# Nanobody variants against an *Enterococcus asini* DUF2922 domain-containing protein

Target sequence: MKKLRMTFLDSEGKRRNLEPRLTADNLPELTVRDCMNVLRDLNLFEKDDVKLYDQVKEAKYIETIETPIFED

Starting nanobody, numbered sequentially like the target: QVQLQESGGGLVQPGGSLRLSCAASGTIPRGSLLGWYRQAPGKERELVASIFGTVILIYAESVEGRFTISRDNVKNTLYLQMNSLKPEDTAMYYCRDDFTNSWGQGTQVTVSS

Folding the sequences together gives this model.
Amino acid sequence: MKKLRMTFLDSEGKRRNLEPRLTADNLPELTVRDCMNVLRDLNLFEKDDVKLYDQVKEAKYIETIETPIFED
Amino acid sequence: QVQLQESGGGLVQPGGSLRLSCAASGTIPRGSLLGWYRQAPGKERELVASIFGTVILIYAESVEGRFTISRDNVKNTLYLQMNSLKPEDTAMYYCRDDFTNSWGQGTQVTVSS
């Protein structure tokens, strides 16, 4: 199953990843952007005076493919 | 105006389970982020879990795998199933609607042996 990784820049310019759980595959770009924009705009995600989700940077699906060579 | 009322809190031993409910009166806009937050004494309020629409579920790392957020659109109710409870989960738990900036009054969860 693919994983969604949402990437923000925090208020210090560092990358912050959020990997939510999903109930559907292949969400539309607009749905992902709308969720990330809400998270950015809430201003409820701050730690040690750093806003964690300050800028929307990217979102991508991550899929790991393991091709076996051998298994005893 | 939306009013939110939490219930289901209580005293439970470590490893136990509780199910919190948040009943909403009034209209909650589509595309809102609904969530559970908690505040322990002397600490800031923190996100526990939230749901965007019906498809994106966000959990704090400290509760991942132990808590499950869900929504019943027919009953207009948000739930938090809390399993494998730990003493550090002790807090007042609040539900929140991000569009109207509405908070409930809270329900106390206490986990102690």

All structures and changes in binding described here come from computational prediction, with no laboratory measurement.

## L33->I, F52->G, V55->I and I56->T

This variant ranks far lower than the starting design, and no reliable complex is predicted. In the starting binder, L33 of CDR1 touches the target's V38. In CDR2, F52 rests on the target's helical D34 and C35, V55 meets L27, and I56 nestles among M6, P20, L27 and C35. Glycine removes an aromatic ring and threonine brings a hydroxyl into nonpolar surroundings, either of which could be costly.

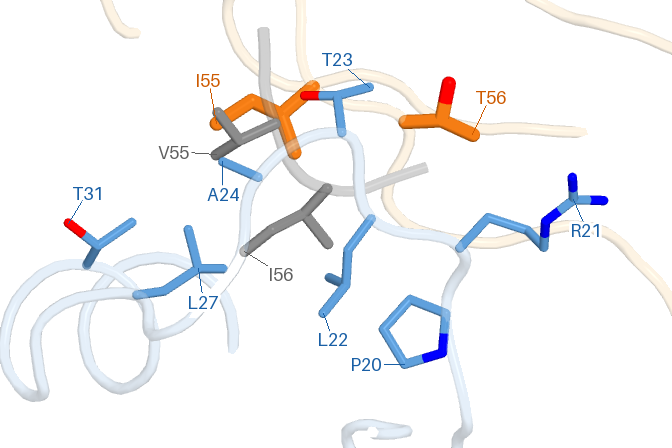
V55->I and I56->T overlaid on the earlier pose near target P20, T23 and L27, with old side chains gray, new ones orange and target residues blue. Only one of the repeated predictions is pictured each time, with dashes for its possible hydrogen bonds; the description keeps to bonds found in a majority of the models.

## F52->M and T54->V

Predicted affinity falls. Binder M52 keeps the target's C35 and reaches V38 but leaves D34, while V54 preserves the backbone hydrogen bond to target T23. Elsewhere, binder L57 loses its packing on T23, and D98 in CDR3 parts from target L42. A flexible methionine may cover the helix less well than a flat ring, though the valine could also be responsible.

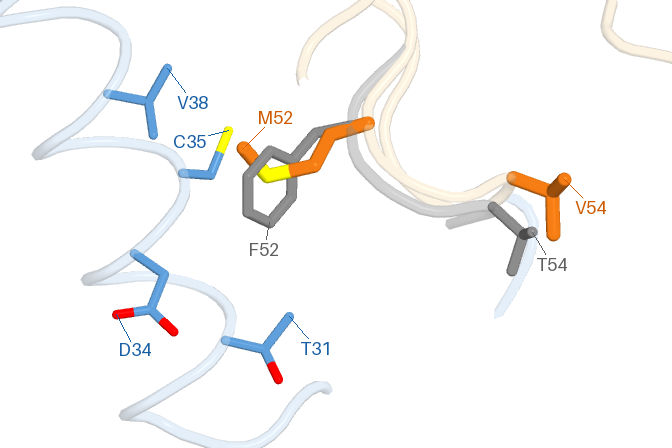
F52->M and T54->V, with target T31, D34, C35 and V38.

## F52->N, I56->S, L57->F and D98->P

The variant underperforms the starting design by a wide margin in silico, and its placement is uncertain. Small polar residues replace the binder's hydrophobic F52 and I56, probably leaving the surface around target C35 poorly covered. A ring also replaces L57, which lay along target R21 and T23, and proline constrains CDR3 where D98 met target L42.

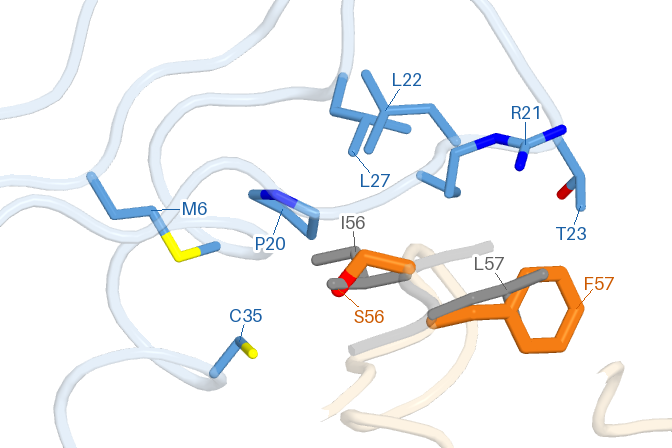
I56->S and L57->F overlaid on the earlier pose, among target M6, P20, R21, T23 and C35.

## S32->A, F52->Y, D98->F and N101->D

Predicted affinity drops steeply, with no dependable pose. Binder S32 and N101 had no steady contact with the target, whereas F52 lay on its helix and D98 against its L42. Tyrosine adds only a hydroxyl, while phenylalanine at 98 trades a charge for a bulky ring. The contacts do not reveal which change does the damage.

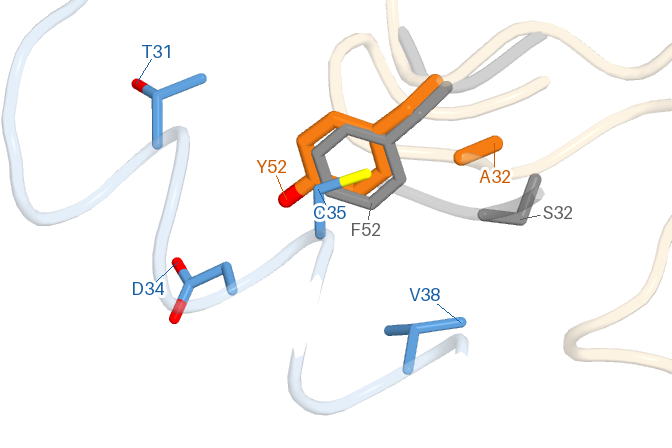
F52->Y and S32->A, with target T31, D34, C35 and V38.

## V55->S and D98->M

This variant is predicted to bind more tightly and becomes the running best, carrying both changes forward. Binder S55 gives up valine's packing on target L27 but keeps the backbone-to-backbone hydrogen bond with T23. M98 lies against target L44, where the aspartate had met L42. Binder F52 gains target V38, while the framework's Y37 loses target L44 and I56 loses target M6.

Methionine plausibly suits this leucine-rich target loop better than a carboxylate, which is costly to strip of water. The two changes arrive together, however, so neither earns the credit alone.

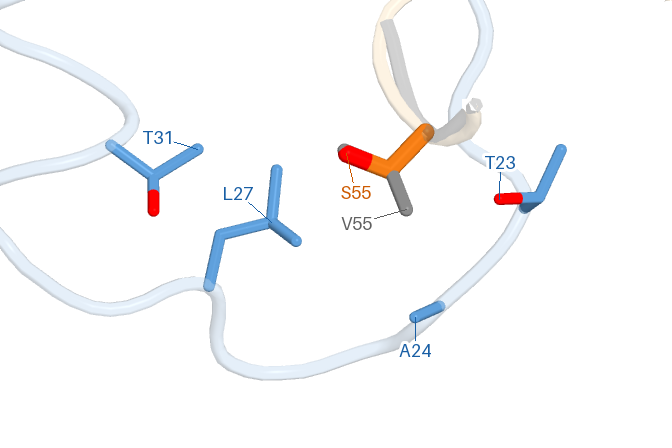
V55->S, with target T23, A24, L27 and T31.

## F52->Y and L57->M

The variant ranks about level with the running best, which stays in place. Binder Y52 covers the same target residues as phenylalanine: D34, C35 and V38. M57 keeps the backbone pairing with target R21 and the packing on R21 and T23, and adds L22. Binder I56 regains target M6. Both replacements appear tolerated, but the extra contacts bring no evident gain.

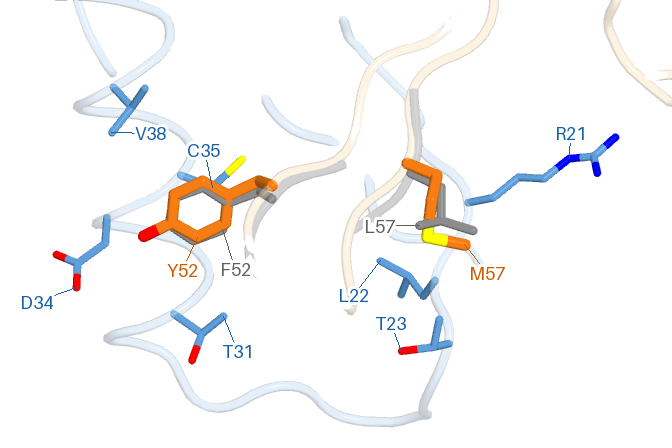
L57->M and F52->Y, with target R21, L22, T23, D34, C35 and V38.

## R30->A and F52->Y

Predicted affinity is essentially unchanged, and neither change is kept. Position 30 in the binder's CDR1 makes no lasting target contact as arginine or alanine. Y52 again lies across target D34, C35 and V38, and I56 again reaches M6. Tyrosine is thus unlikely to be the sole cause of the earlier steep drop that involved it.

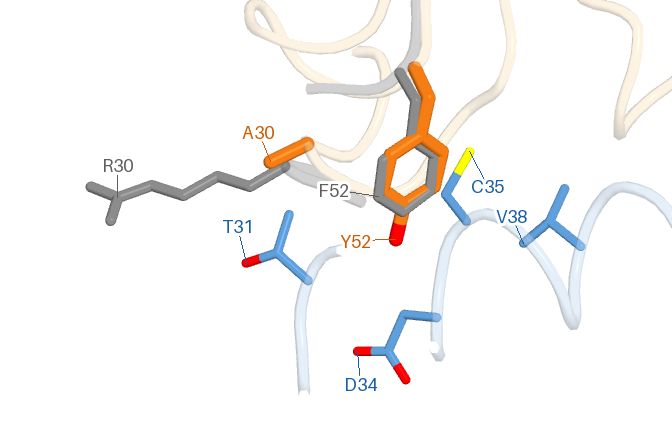
F52->Y and R30->A, with target T31, D34, C35 and V38.

## F52->L, S55->L, I56->V and R96->S

The variant is predicted to bind much more weakly than the running best, and no trustworthy complex emerges. The binder loses its ring on the target helix, shortens the side chain facing target P20, L27 and C35, and gives up the long R96 that lay against target L44. Position 55 grows bulkier. The CDR2 replacements are all hydrophobic, which suggests that shape matters as well as nonpolar character, although the CDR3 change may contribute.

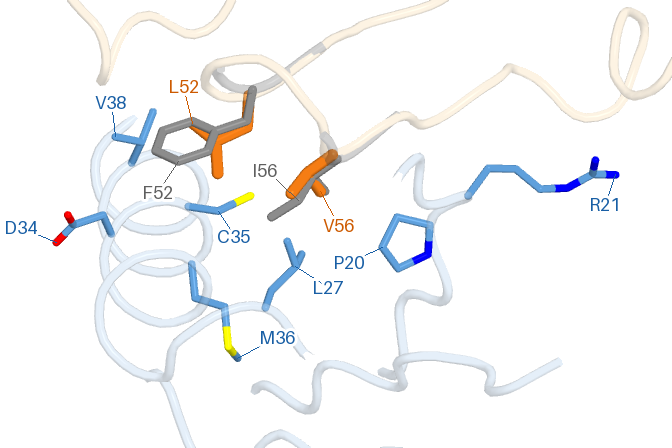
I56->V and F52->L overlaid on the earlier pose, near target P20, L27, D34, C35 and V38.

## F52->P, I56->V, L57->W and I58->T

This combination ranks far lower and cannot be placed on the target with confidence. Proline removes the binder's aromatic contact with the helix, valine shortens I56, and tryptophan adds bulk beside target R21. I58 had packed between the target's strand residue L18 and helix residue L39, a nonpolar setting that threonine would be expected to suit poorly.

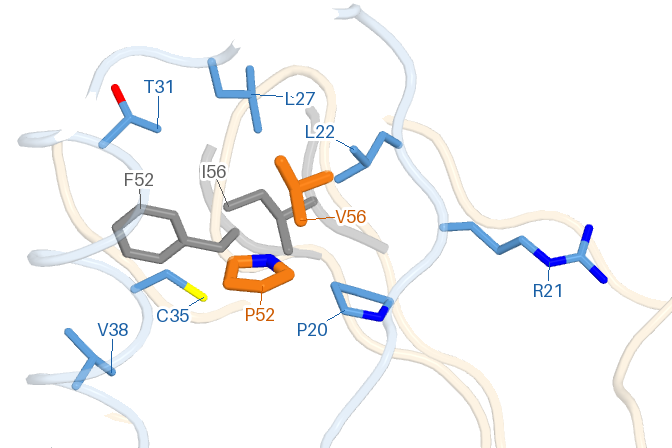
I56->V and F52->P overlaid on the earlier pose, near target P20, L27, C35 and V38.

## S55->P and I56->M

Predicted affinity falls sharply, and the binder adopts a different pose. P55 makes no steady target contact, while M56 lies on target L42 and L44, away from isoleucine's site at P20, L27 and C35. Proline lacks a backbone amide hydrogen and restricts the chain, so it may disrupt the pairing with target T23. Methionine may also fit isoleucine's site poorly.

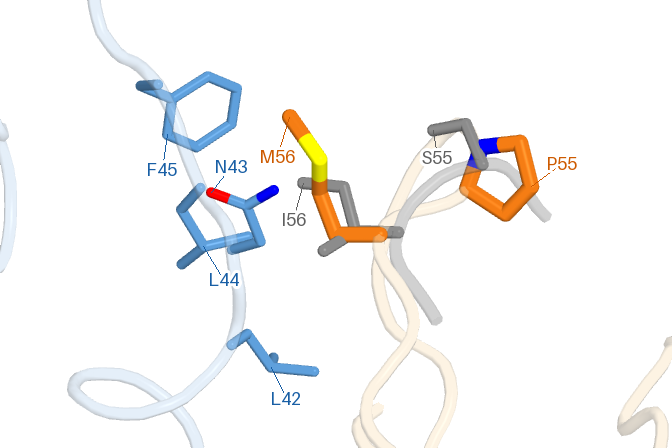
I56->M and S55->P, with the old binder overlaid on the new pose beside target L42, N43, L44 and F45.

## L33->D, T54->P, L57->S and R96->L

The variant greatly underperforms the running best in silico, and the pose shifts. Binder D33 only grazes target V38, and L96 scarcely reaches target L44. P54 and S57 retain their backbone hydrogen bonds to target T23 and R21, but serine loses leucine's packing on both. Binder F52 trades target D34 for L39, and I58 picks up P20. The backbone bonds seem insufficient once the side-chain packing around them thins.

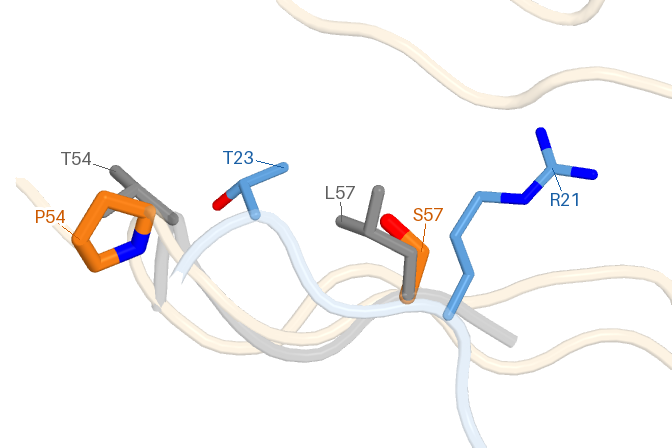
L57->S and T54->P, with target R21 and T23.

## G31->N, F52->Y, F99->M and N101->D

Predicted affinity rises, and all four changes pass into the new running best. In CDR3, binder M99 packs against target V38, whereas F99 had no consistent contact. N31 loses glycine's faint touch on V38, and position 101 still has no steady partner. Y52 keeps target D34, C35 and V38, and I56 recovers M6.

Tyrosine and the M6 contact have both appeared before without a gain. A flexible methionine adding nonpolar cover to V38 is therefore an attractive explanation, but no variant isolates it.

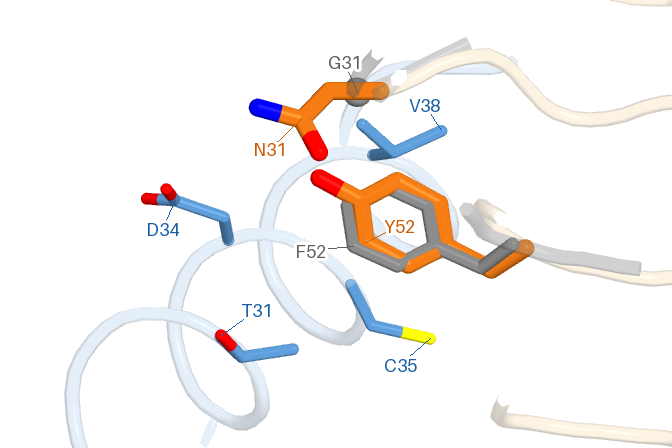
F52->Y and G31->N, with target T31, D34, C35 and V38.

## P29->D, T54->N, S55->V and M99->N

This variant ranks far below the new running best and yields no reliable pose. Binder N99 puts a polar amide where methionine covered target V38. Positions 54 and 55, both hydrogen-bonded to target T23, change together, and replacing P29, which had no steady contact, may loosen CDR1. Valine at 55 was compatible with the starting complex, so it is unlikely to explain the whole loss.

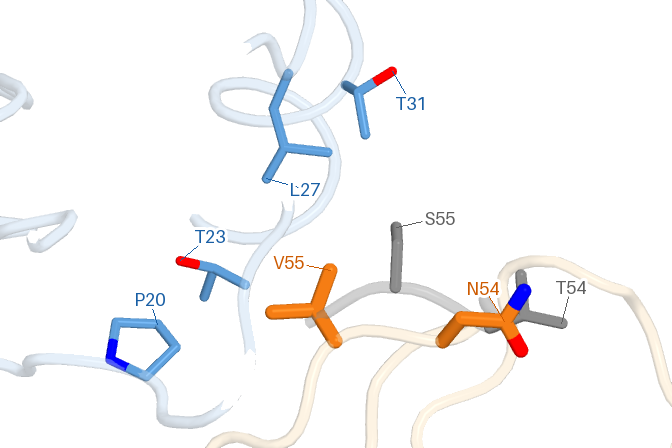
S55->V and T54->N, with target P20, T23, L27 and T31.

## L33->I, I56->T, L57->Y and Y59->W

Much weaker binding is predicted, with the binder's placement unresolved. Threonine again replaces I56 amid target M6, P20, L27 and C35, and isoleucine alters the shape presented to target V38. Larger rings at binder positions 57 and 59 may crowd target R21. L33->I and I56->T also occurred together in the first variant, so their effects remain entangled.

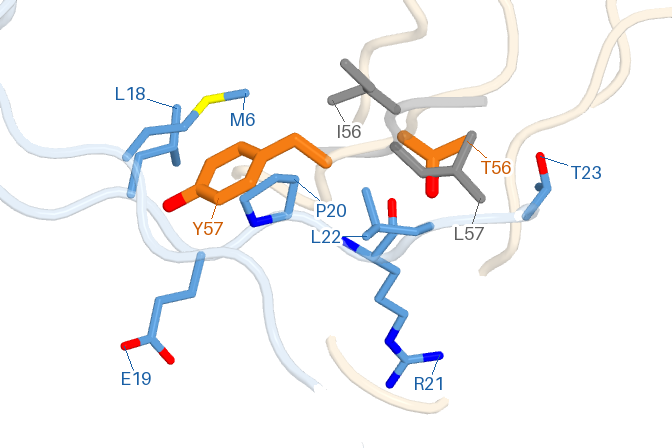
I56->T and L57->Y overlaid on the earlier pose, near target M6, L18, P20, R21 and T23.

## T54->S, S55->T, I58->F and Y59->R

Predicted affinity falls a long way, and no credible complex is found. The binder changes at 54 and 55 merely remove and add a methyl group near target T23. More drastically, F58 may be too large for the space between target L18 and L39. R59 brings a positive charge to where tyrosine lay against the target's positively charged R21, which could cause repulsion.

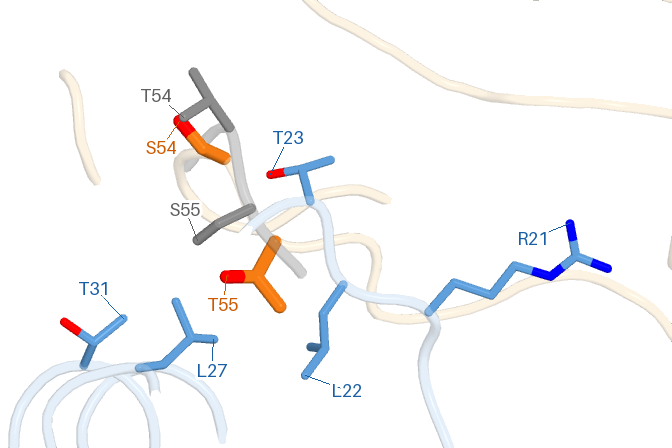
S55->T and T54->S overlaid on the earlier pose, with target R21, T23 and L27.

## L33->Q and L57->W

The variant ranks far lower than the running best. Yet binder Q33 still meets target V38, and W57 keeps leucine's backbone bond to R21 and its packing on R21 and T23. Elsewhere, binder Y52 loses target V38 and M98 loses L44, while binder L47, I56 and I58 gain target F45, L22 and P20, respectively. A polar amide against valine or an oversized ring may unsettle the fit, but the contacts explain little of so large a loss.

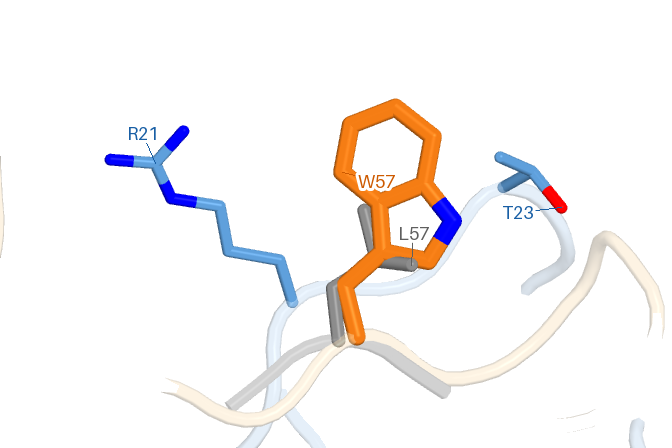
L57->W, with target R21 and T23.

## S55->N and I58->T

This pair strongly underperforms in silico and leaves the pose uncertain. Asparagine could disturb the binder backbone that pairs with target T23. Threonine shrinks the side chain between target L18 and L39 and makes it more polar. The other variant with I58->T also ranked far lower, which fits a preference for isoleucine without proving it.

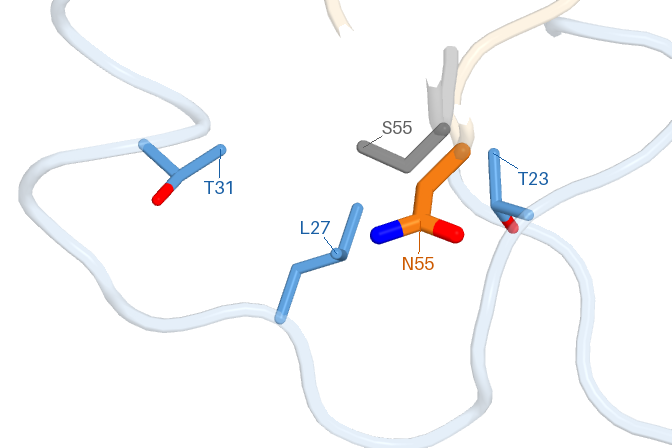
S55->N, with target T23, L27 and T31.

## The overall best design

The best design carries G31->N, F52->Y, V55->S, D98->M, F99->M and N101->D. It ranks far higher than the starting nanobody, and its interface is predicted with confidence.

Final sequence: QVQLQESGGGLVQPGGSLRLSCAASGTIPRNSLLGWYRQAPGKERELVASIYGTSILIYAESVEGRFTISRDNVKNTLYLQMNSLKPEDTAMYYCRDMMTDSWGQGTQVTVSS

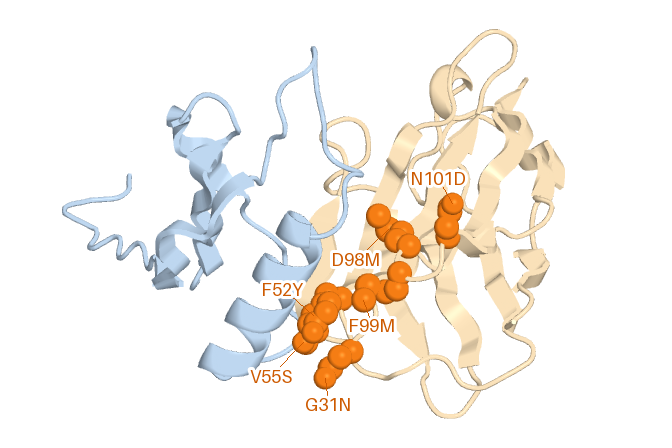
The whole final complex, with the target pale blue, the binder pale orange and side chains that differ from the start as orange spheres.

## What this target wants from a binder

The predictions favor a CDR2 that pairs its backbone with a target loop, binder T54 and S55 bonding to T23 and L57 to R21. Serine or valine is accommodated at 55, and leucine or methionine at 57. Binder Y59 packs against target R21, and the framework's E64 forms a salt bridge with it.

Around this pairing, the predictions favor closely fitted hydrophobic side chains. Binder I56 sits among target M6, P20, L27 and C35, and I58 between L18 and L39. Phenylalanine or tyrosine at 52 covers target D34, C35 and V38, with binder L33 and M99 also meeting V38. In CDR3, R96 lies against target L44, and M98 against L44 and F45.

The predictions disfavor replacing either isoleucine, losing the ring at 52, placing proline at 55, putting aromatic bulk at 57, or introducing polar residues at 33 and 99. Every variant with such a change ranks lower, but each also carries other changes, so these cautions are inferences from combinations.